A phenylalanine, large and hydrophobic, sits among lysines and glutamates on a helix of our target, an archaeal mRNA interferase toxin of the RelE/StbE family from a type II toxin-antitoxin system. The binder is a 119-residue nanobody with three binding loops, CDR1, CDR2 and CDR3.

Target sequence: MKYKIKTTKPFEKDFKNSNKNIREIAINKIEKLRNNPHSFKRLHGSLKGKYSLRVGEYRIVYAIDDDKKEVILYCLSHRKKVYERV

Starting nanobody: EVQLVESGGGVVQPGGSLRLSCAASGSIGIIKSMAWYRQAPGKQRELVALIKTSGSTKSADSVKGRFTISRVNAKDTVYLQMNSLRPEDTALYYCYMLILGPEGKRDYWGQGTLVTVSS

This is the structural model for those sequences.
Amino acid sequence: MKYKIKTTKPFEKDFKNSNKNIREIAINKIEKLRNNPHSFKRLHGSLKGKYSLRVGEYRIVYAIDDDKKEVILYCLSHRKKVYERV
Amino acid sequence: EVQLVESGGGVVQPGGSLRLSCAASGSIGIIKSMAWYRQAPGKQRELVALIKTSGSTKSADSVKGRFTISRVNAKDTVYLQMNSLRPEDTALYYCYMLILGPEGKRDYWGQGTLVTVSS
């Protein structure tokens, strides 16, 4: 069972502004979301319903649409700033 | 949308060198891999070289040791350095990129740049 990975403009901007090492790690870890997107950290509060995937000191915030079998990437943010992003 | 623009093609003598460039423009998503393909008259399009975001590469046996694919990480640009060119390398060379975007993963192709190797 595979999920389709989709980006957003904020995520793409964050990705392009990150360093090479973070971009390489992010690409590899995003592939893990195709098979098992529910297995990573669930977020709470203002980000309830979203998930977090660790990429070094950064986090990919994403949502899962189980009806469409899609994963939507929202941002790539430093771990200390995840809840400051919308 | 994403457009790929090749440059660097031309006419060169056997044994010569050329460097092809391809730049992506437009609303570019996340580039996962880049490649060069070529198609000679009457032949099928074939992979020449591919580079992944990790930096790992692979090349066709026919260009081993002669062609090198590379990229600049901060730019959406891929290069093909072609050395020791031979007449059989004459072909239309196409840039290819695999890009992850809002619609998912998609293939993008350039219009091609002609390389002619002749004495």

Each design makes a few replacements in the incumbent, the best nanobody so far, and is compared with it. All structures and binding effects are computed, so experiments might tell a different story.

## Design 1: S27Q + G104N

S27Q + G104N, in CDR1 and CDR3, is predicted to be very harmful. Binder S27 hydrogen-bonds to target K9, whereas glutamine finds no lasting partner. Position 104 leaves the target's K4–K6 strand and only grazes its R34. The whole nanobody shifts, losing its K32 salt bridge to target E31, and new contacts elsewhere apparently fail to compensate.

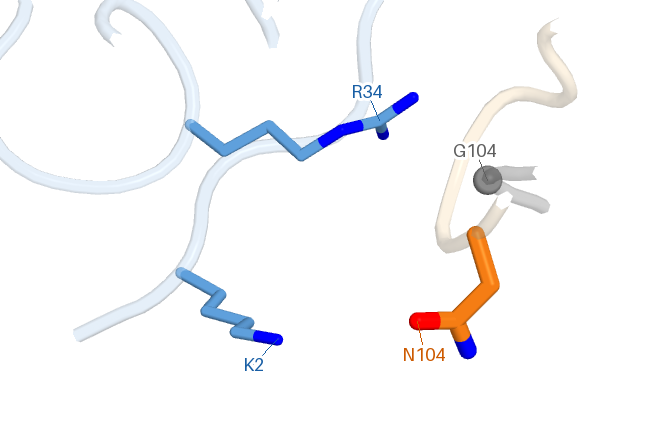
G104N near target K2 and R34, with the old binder overlaid on the new pose: old side chain gray, new one orange, target residues blue. In every panel, a dashed line is a polar contact in that particular model; the text counts only contacts that most of the models share.

## Design 2: T53I + I99T

Predicted affinity decreases sharply with T53I + I99T. In the incumbent, CDR2's T53 rests against target I27, while CDR3's I99 has no stable contact. Isoleucine looks like a natural partner for that hydrophobic residue, but the variant cannot be placed reliably, leaving the loss unexplained.

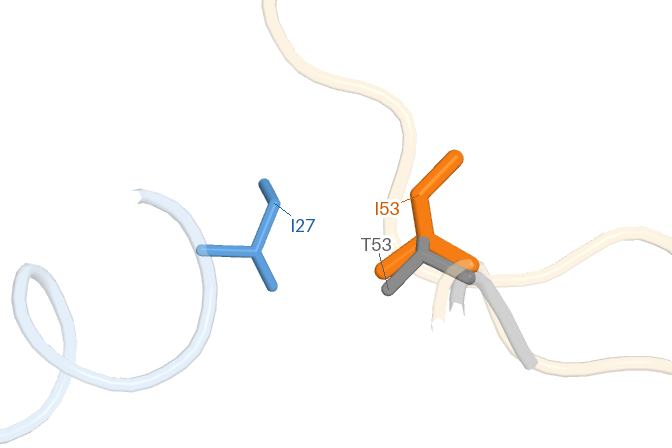
T53I beside target I27, overlaid on the incumbent's pose.

## Design 3: K58N + R106E

K58N + R106E is expected to give a much weaker binder. Neither original residue, in CDR2 and CDR3 respectively, holds on to the target, yet no dependable binding arrangement emerges. Both replacements make the nanobody more negative, though the contacts offer no explanation.

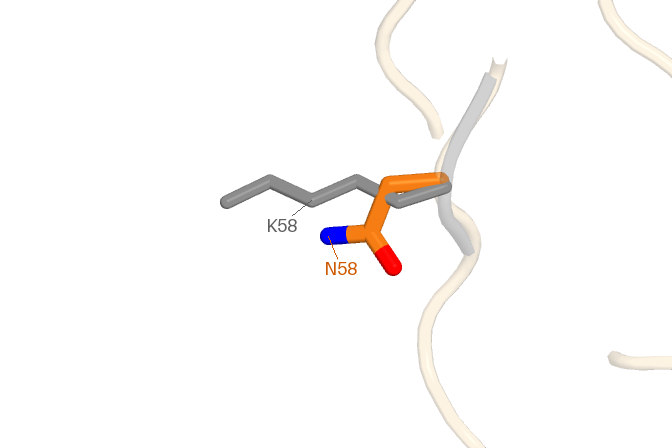
K58N on the incumbent's pose, with no target residue close enough to draw.

## Design 4: T53N + P102R

With T53N + P102R, predicted affinity increases. Asparagine keeps the contact with target I27. In CDR3, proline only brushes the target, while arginine lies against target K9 and E12, forms a salt bridge with the latter and gains a backbone hydrogen bond to target T7. That charge pairing is plausibly useful, but either replacement could be responsible. Both carry forward.

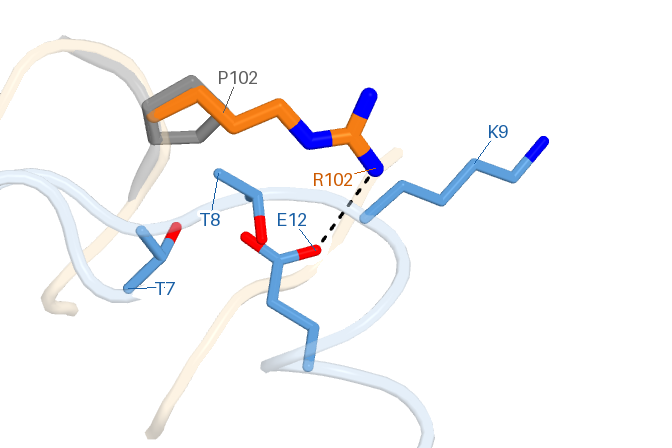
P102R with target T7, T8, K9 and E12.

## Design 5: R102T + E103R

The CDR3 pair R102T + E103R is predicted to do great harm. The incumbent's R102 and E103 make backbone hydrogen bonds to target T7 and K4. The variant binds in a different orientation, with T102 against target E24 and I27 and R103 skimming target R23. Trading an acid for a base beside a lysine-rich strand may help drive the loop away.

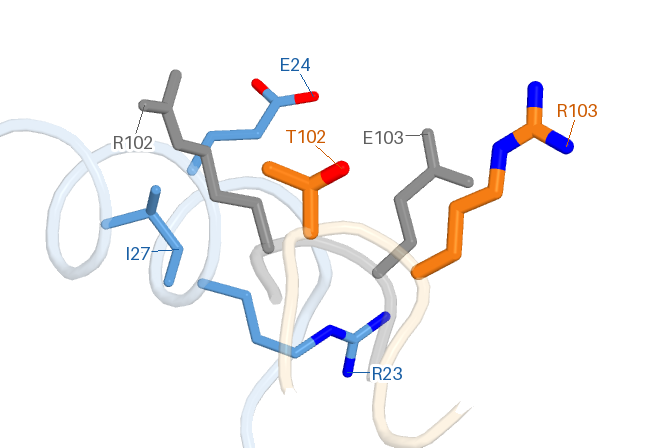
R102T + E103R near target R23, E24 and I27, with the old binder overlaid on the new pose.

## Design 6: N53L + R102K

A far weaker binder is expected from N53L + R102K. Leucine does not maintain the contact with target I27, and lysine keeps none of arginine's interactions despite sharing its charge. Binder E103 also loses its backbone hydrogen bond to target K4.

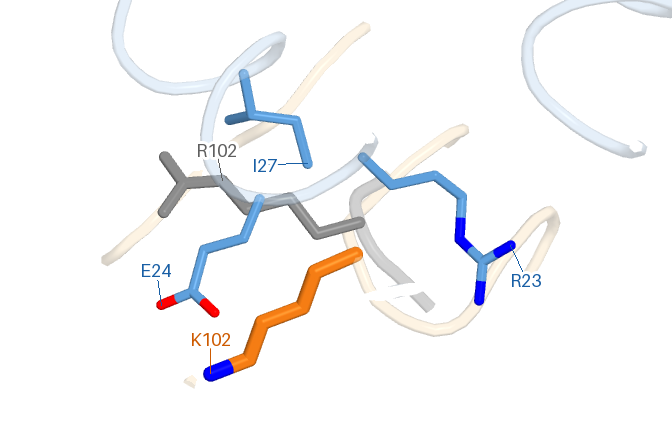
R102K near target R23, E24 and I27, with the old binder overlaid on the new pose.

## Design 7: K32L + K105Y + R106Q

K32L + K105Y + R106Q is predicted to be helpful. In CDR1, leucine trades a salt bridge with target E31 for hydrophobic contact with target I27, which binder I30 relinquishes. In CDR3, K105 sits near another positive charge, target R34. Tyrosine removes that likely repulsion, lies against target I5 and R34, and hydrogen-bonds to target E31. Position 106 still has no steady partner.

Elsewhere, binder G29 gains a backbone hydrogen bond to target K16, and binder N53 reaches target F15 and R23. The individual contributions cannot be separated, and all three replacements enter the incumbent.

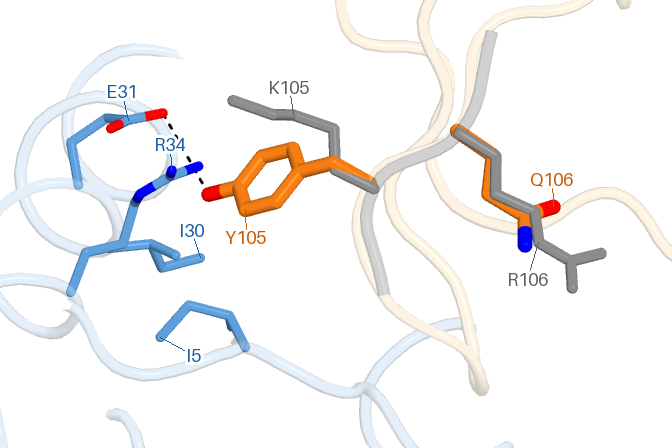
K105Y + R106Q with target I5, I30, E31 and R34.

## Design 8: L100F + G104S

L100F + G104S brings a large decrease in predicted affinity. Binder L100 fits against target I5 and T7, and binder G104 skirts the same strand. Both replacements add bulk where CDR3 may have little room, but the variant has no trustworthy placement to confirm this.

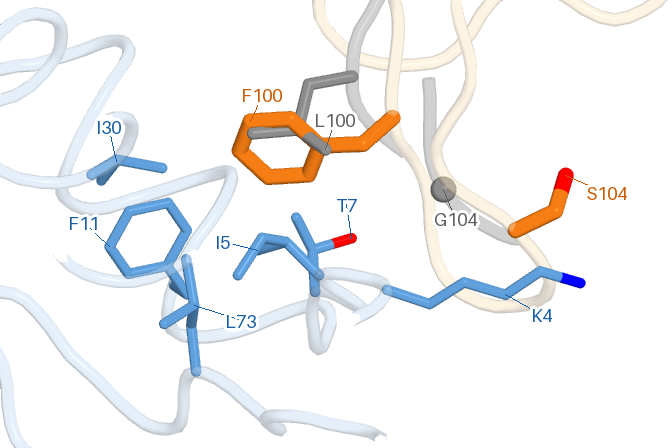
L100F + G104S among target K4, I5, T7, F11, I30 and L73.

## Design 9: L32I + S54L

The nanobody with L32I + S54L is expected to be a weaker binder. Position 32 still meets target I27, and position 54, in CDR2, still meets target E24. The losses are nearby: binder G29, I30 and N53 let go of target K16, E12 and F15, respectively. The new shapes may nudge both loops out of their fit.

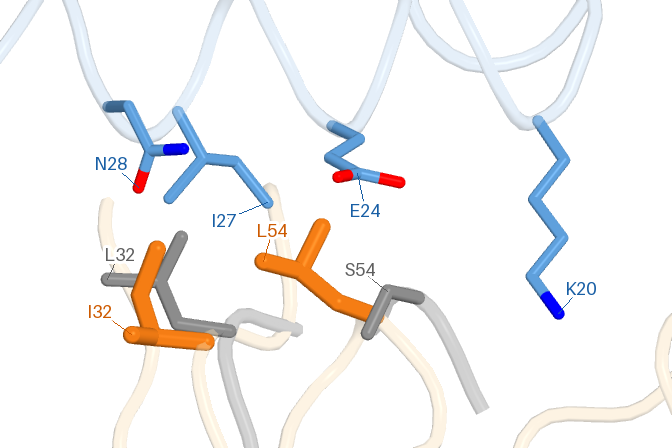
S54L + L32I with target K20, E24, I27 and N28.

## Design 10: I30M + L32G + N53M

Predicted affinity falls steeply for I30M + L32G + N53M. All three original residues grip the target's helices: binder I30 at F11, E12 and F15, binder L32 at I27, and binder N53 at F15, I27 and R23. Glycine removes a hydrophobic side chain, and methionine is a poor substitute for asparagine's hydrogen bonding. Either could matter, but no reliable complex emerges.

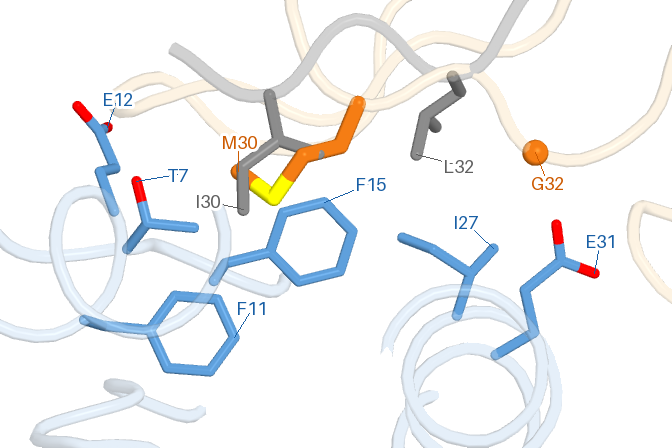
I30M + L32G with target F11, E12, F15, I27 and E31.

## Design 11: I30V + S54W

I30V + S54W is predicted to be strongly harmful. Valine stays on both target phenylalanines but exchanges target E12 for I27, and tryptophan spreads from target E24 onto I27 and N28. Meanwhile, binder N53 loses target F15 and R23, and binder G29 loses target K16. The bulky ring may gain its contacts at its neighbours' expense.

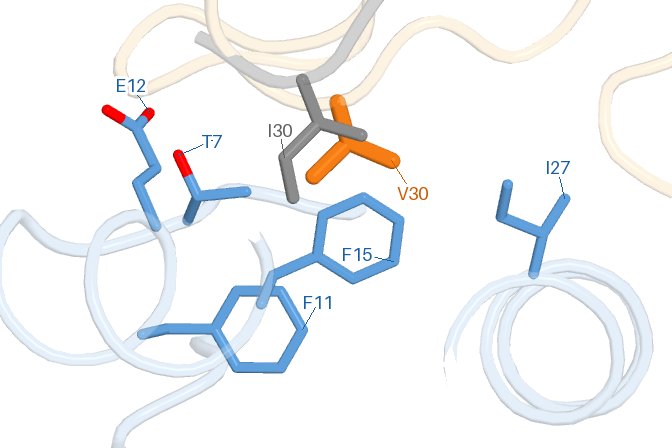
I30V with target T7, F11, E12, F15 and I27.

## Design 12: I30V + R102Y

For I30V + R102Y, predicted affinity decreases. By now the incumbent's R102 has no salt bridge and lies against target T8 and the like-charged K9. Tyrosine keeps that packing and the backbone bond to target T7 without the repulsion. The shorter valine loses target F11, making it the likelier cause, although it is never tested alone.

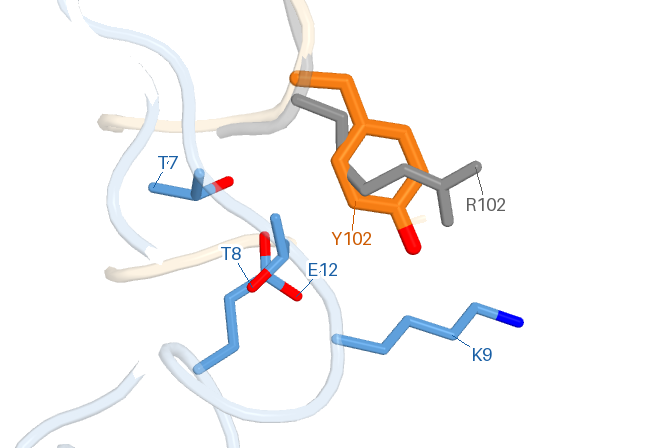
R102Y with target T7, T8, K9 and E12.

## Design 13: G29W + N53M + G101Y

G29W + N53M + G101Y is expected to bind far more weakly. Binder G29 and G101 approach closely enough for backbone hydrogen bonds to target K16 and T7, so aromatic rings probably crowd them. Methionine also removes the amide available to target R23. The variant's placement is too uncertain to distinguish these possibilities.

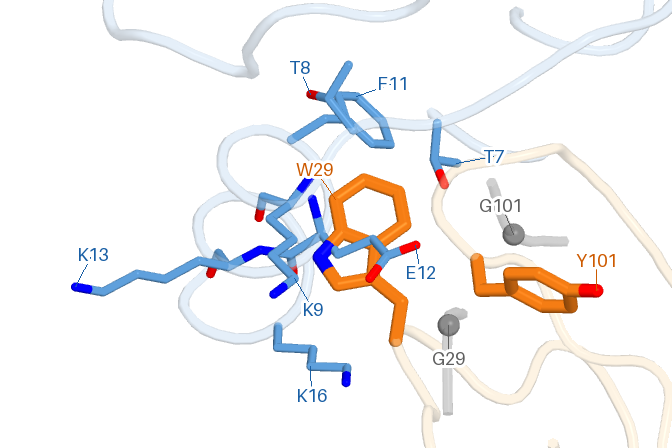
G29W + G101Y on the incumbent's pose, near target residues including T7, E12 and K16.

## Design 14: R102A + G104L

The prediction for R102A + G104L is a large loss of affinity. Alanine gives up the packing against target T8 and K9. Leucine makes firmer contact with target K4 than glycine does, but binder G101 loses its backbone pairing with target T7, and CDR1 loses its bonds to target K16. A side chain at 104 may distort the loop, consistent with the asparagine and serine variants.

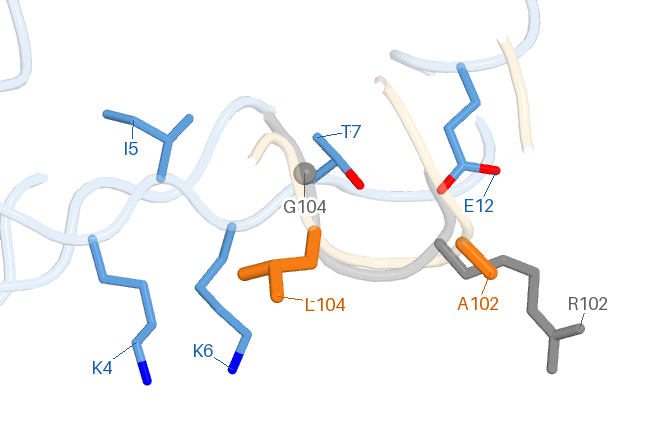
R102A + G104L along target K4 to T7 and E12, with the old binder overlaid on the new pose.

## Design 15: I30H + R102Q

I30H + R102Q is predicted to be severely harmful. Histidine puts a polar ring where isoleucine nestles against target F11 and F15, while glutamine removes a positive charge near target K9. The first looks more disruptive, but that is an inference without a dependable structure.

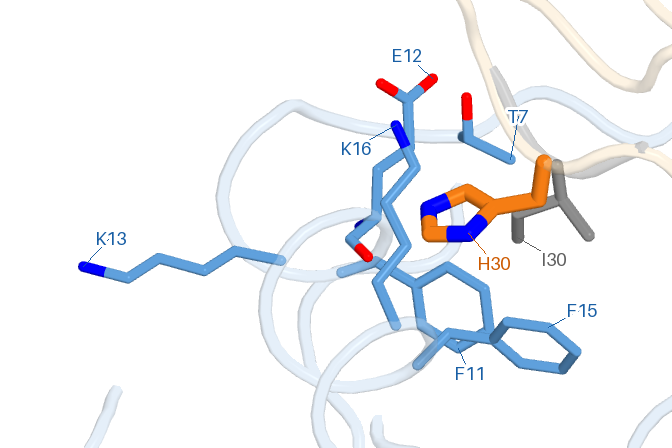
I30H on the incumbent's pose, near target residues including F11, E12 and F15.

## Design 16: I99T + R102P

I99T + R102P is expected to make a stronger binder. Position 99 has no lasting target contact before or after. The restored proline only grazes the target, giving up arginine's packing and backbone bond, and binder I28 and E103 lose their links to target K16 and K6. Contacts alone hardly explain the gain, though less repulsion from target K9 or a stiffer loop might. Both replacements are kept.

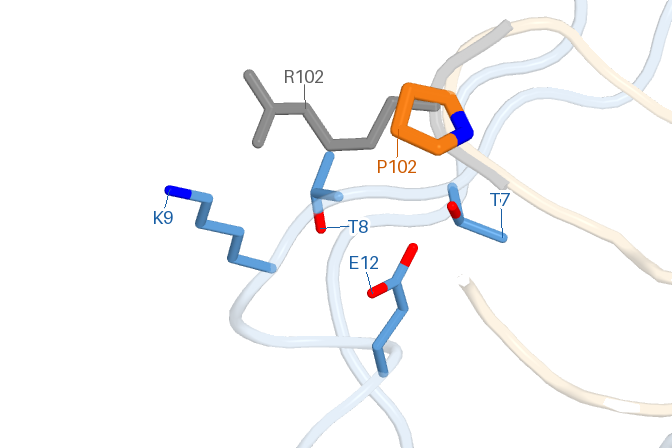
R102P with target T7, T8, K9 and E12.

## Design 17: N53A + P102V + Y105L

Predicted affinity drops heavily with N53A + P102V + Y105L. Valine adds contacts with target T7 and T8, but alanine and leucine scarcely reach the surface. Their predecessors' packing is gone, along with the hydrogen bonds to target R23 and E31, which probably outweighs the additions.

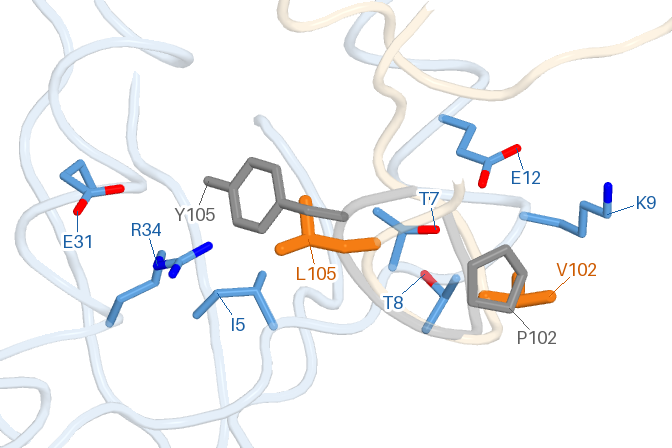
P102V + Y105L near target residues including I5, T7, T8, E31 and R34.

## Design 18: G101R + P102R + Y105L

G101R + P102R + Y105L is expected to yield a much weaker binder. It replaces the glycine paired with target T7, adds positive charge near target lysines and removes the tyrosine bonded to target E31. Any of these could hurt, and no convincing complex is found.

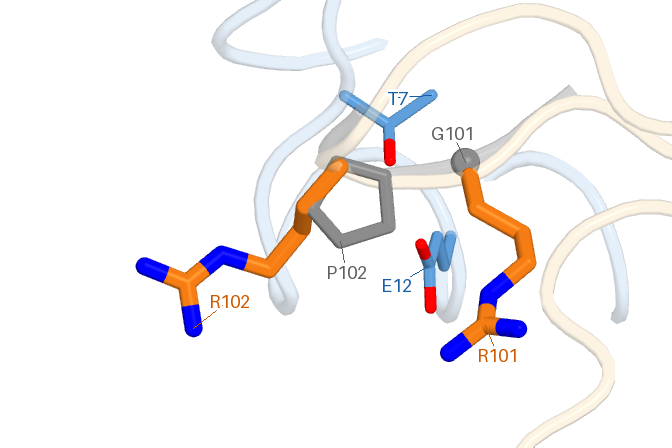
G101R + P102R with target T7 and E12.

## What this target wants

Design 16 is the best overall. It carries K32L + T53N + I99T + K105Y + R106Q relative to the start and is predicted to be a far stronger binder, with a confidently modelled interface.

Final nanobody: EVQLVESGGGVVQPGGSLRLSCAASGSIGIILSMAWYRQAPGKQRELVALIKNSGSTKSADSVKGRFTISRVNAKDTVYLQMNSLRPEDTALYYCYMLTLGPEGYQDYWGQGTLVTVSS

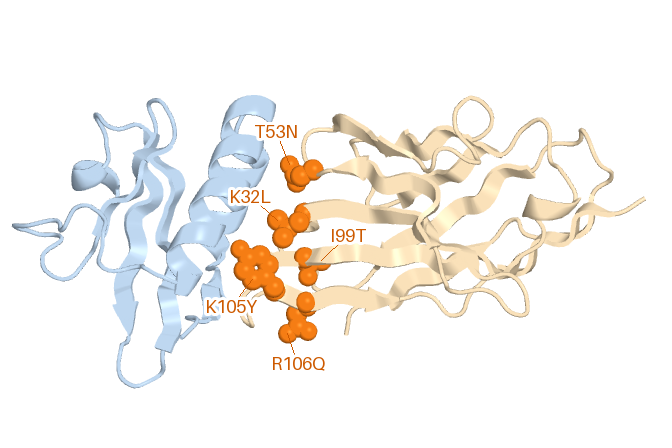
The final complex, with the target pale blue, the binder pale orange and side chains that differ from the start as orange spheres.

On the target's helices, the predictions favor aliphatic side chains bordered by modest polar ones. Binder I30 covers target F11 and F15, and binder L32 meets target I27. Binder N53 combines packing with a hydrogen bond to target R23, while the small S54 sits against target E24.

Along the target's strand, they favor a close-fitting CDR3. Binder L100 contacts target I5, T7 and the helical I30, binder G101 pairs with the backbone of target T7, and binder E103 offers an acid to target K4. Tyrosine at 105 supplies both a ring for target I5 and R34 and a hydrogen bond to target E31.

Because replacements always come in groups, these preferences remain inferences. Taken together, the predictions favor keeping glycine at binder positions 29, 101 and 104, and avoiding extra bulk at 54 and 100, substitutes for isoleucine at 30, and positive charges facing the target's lysines and arginines.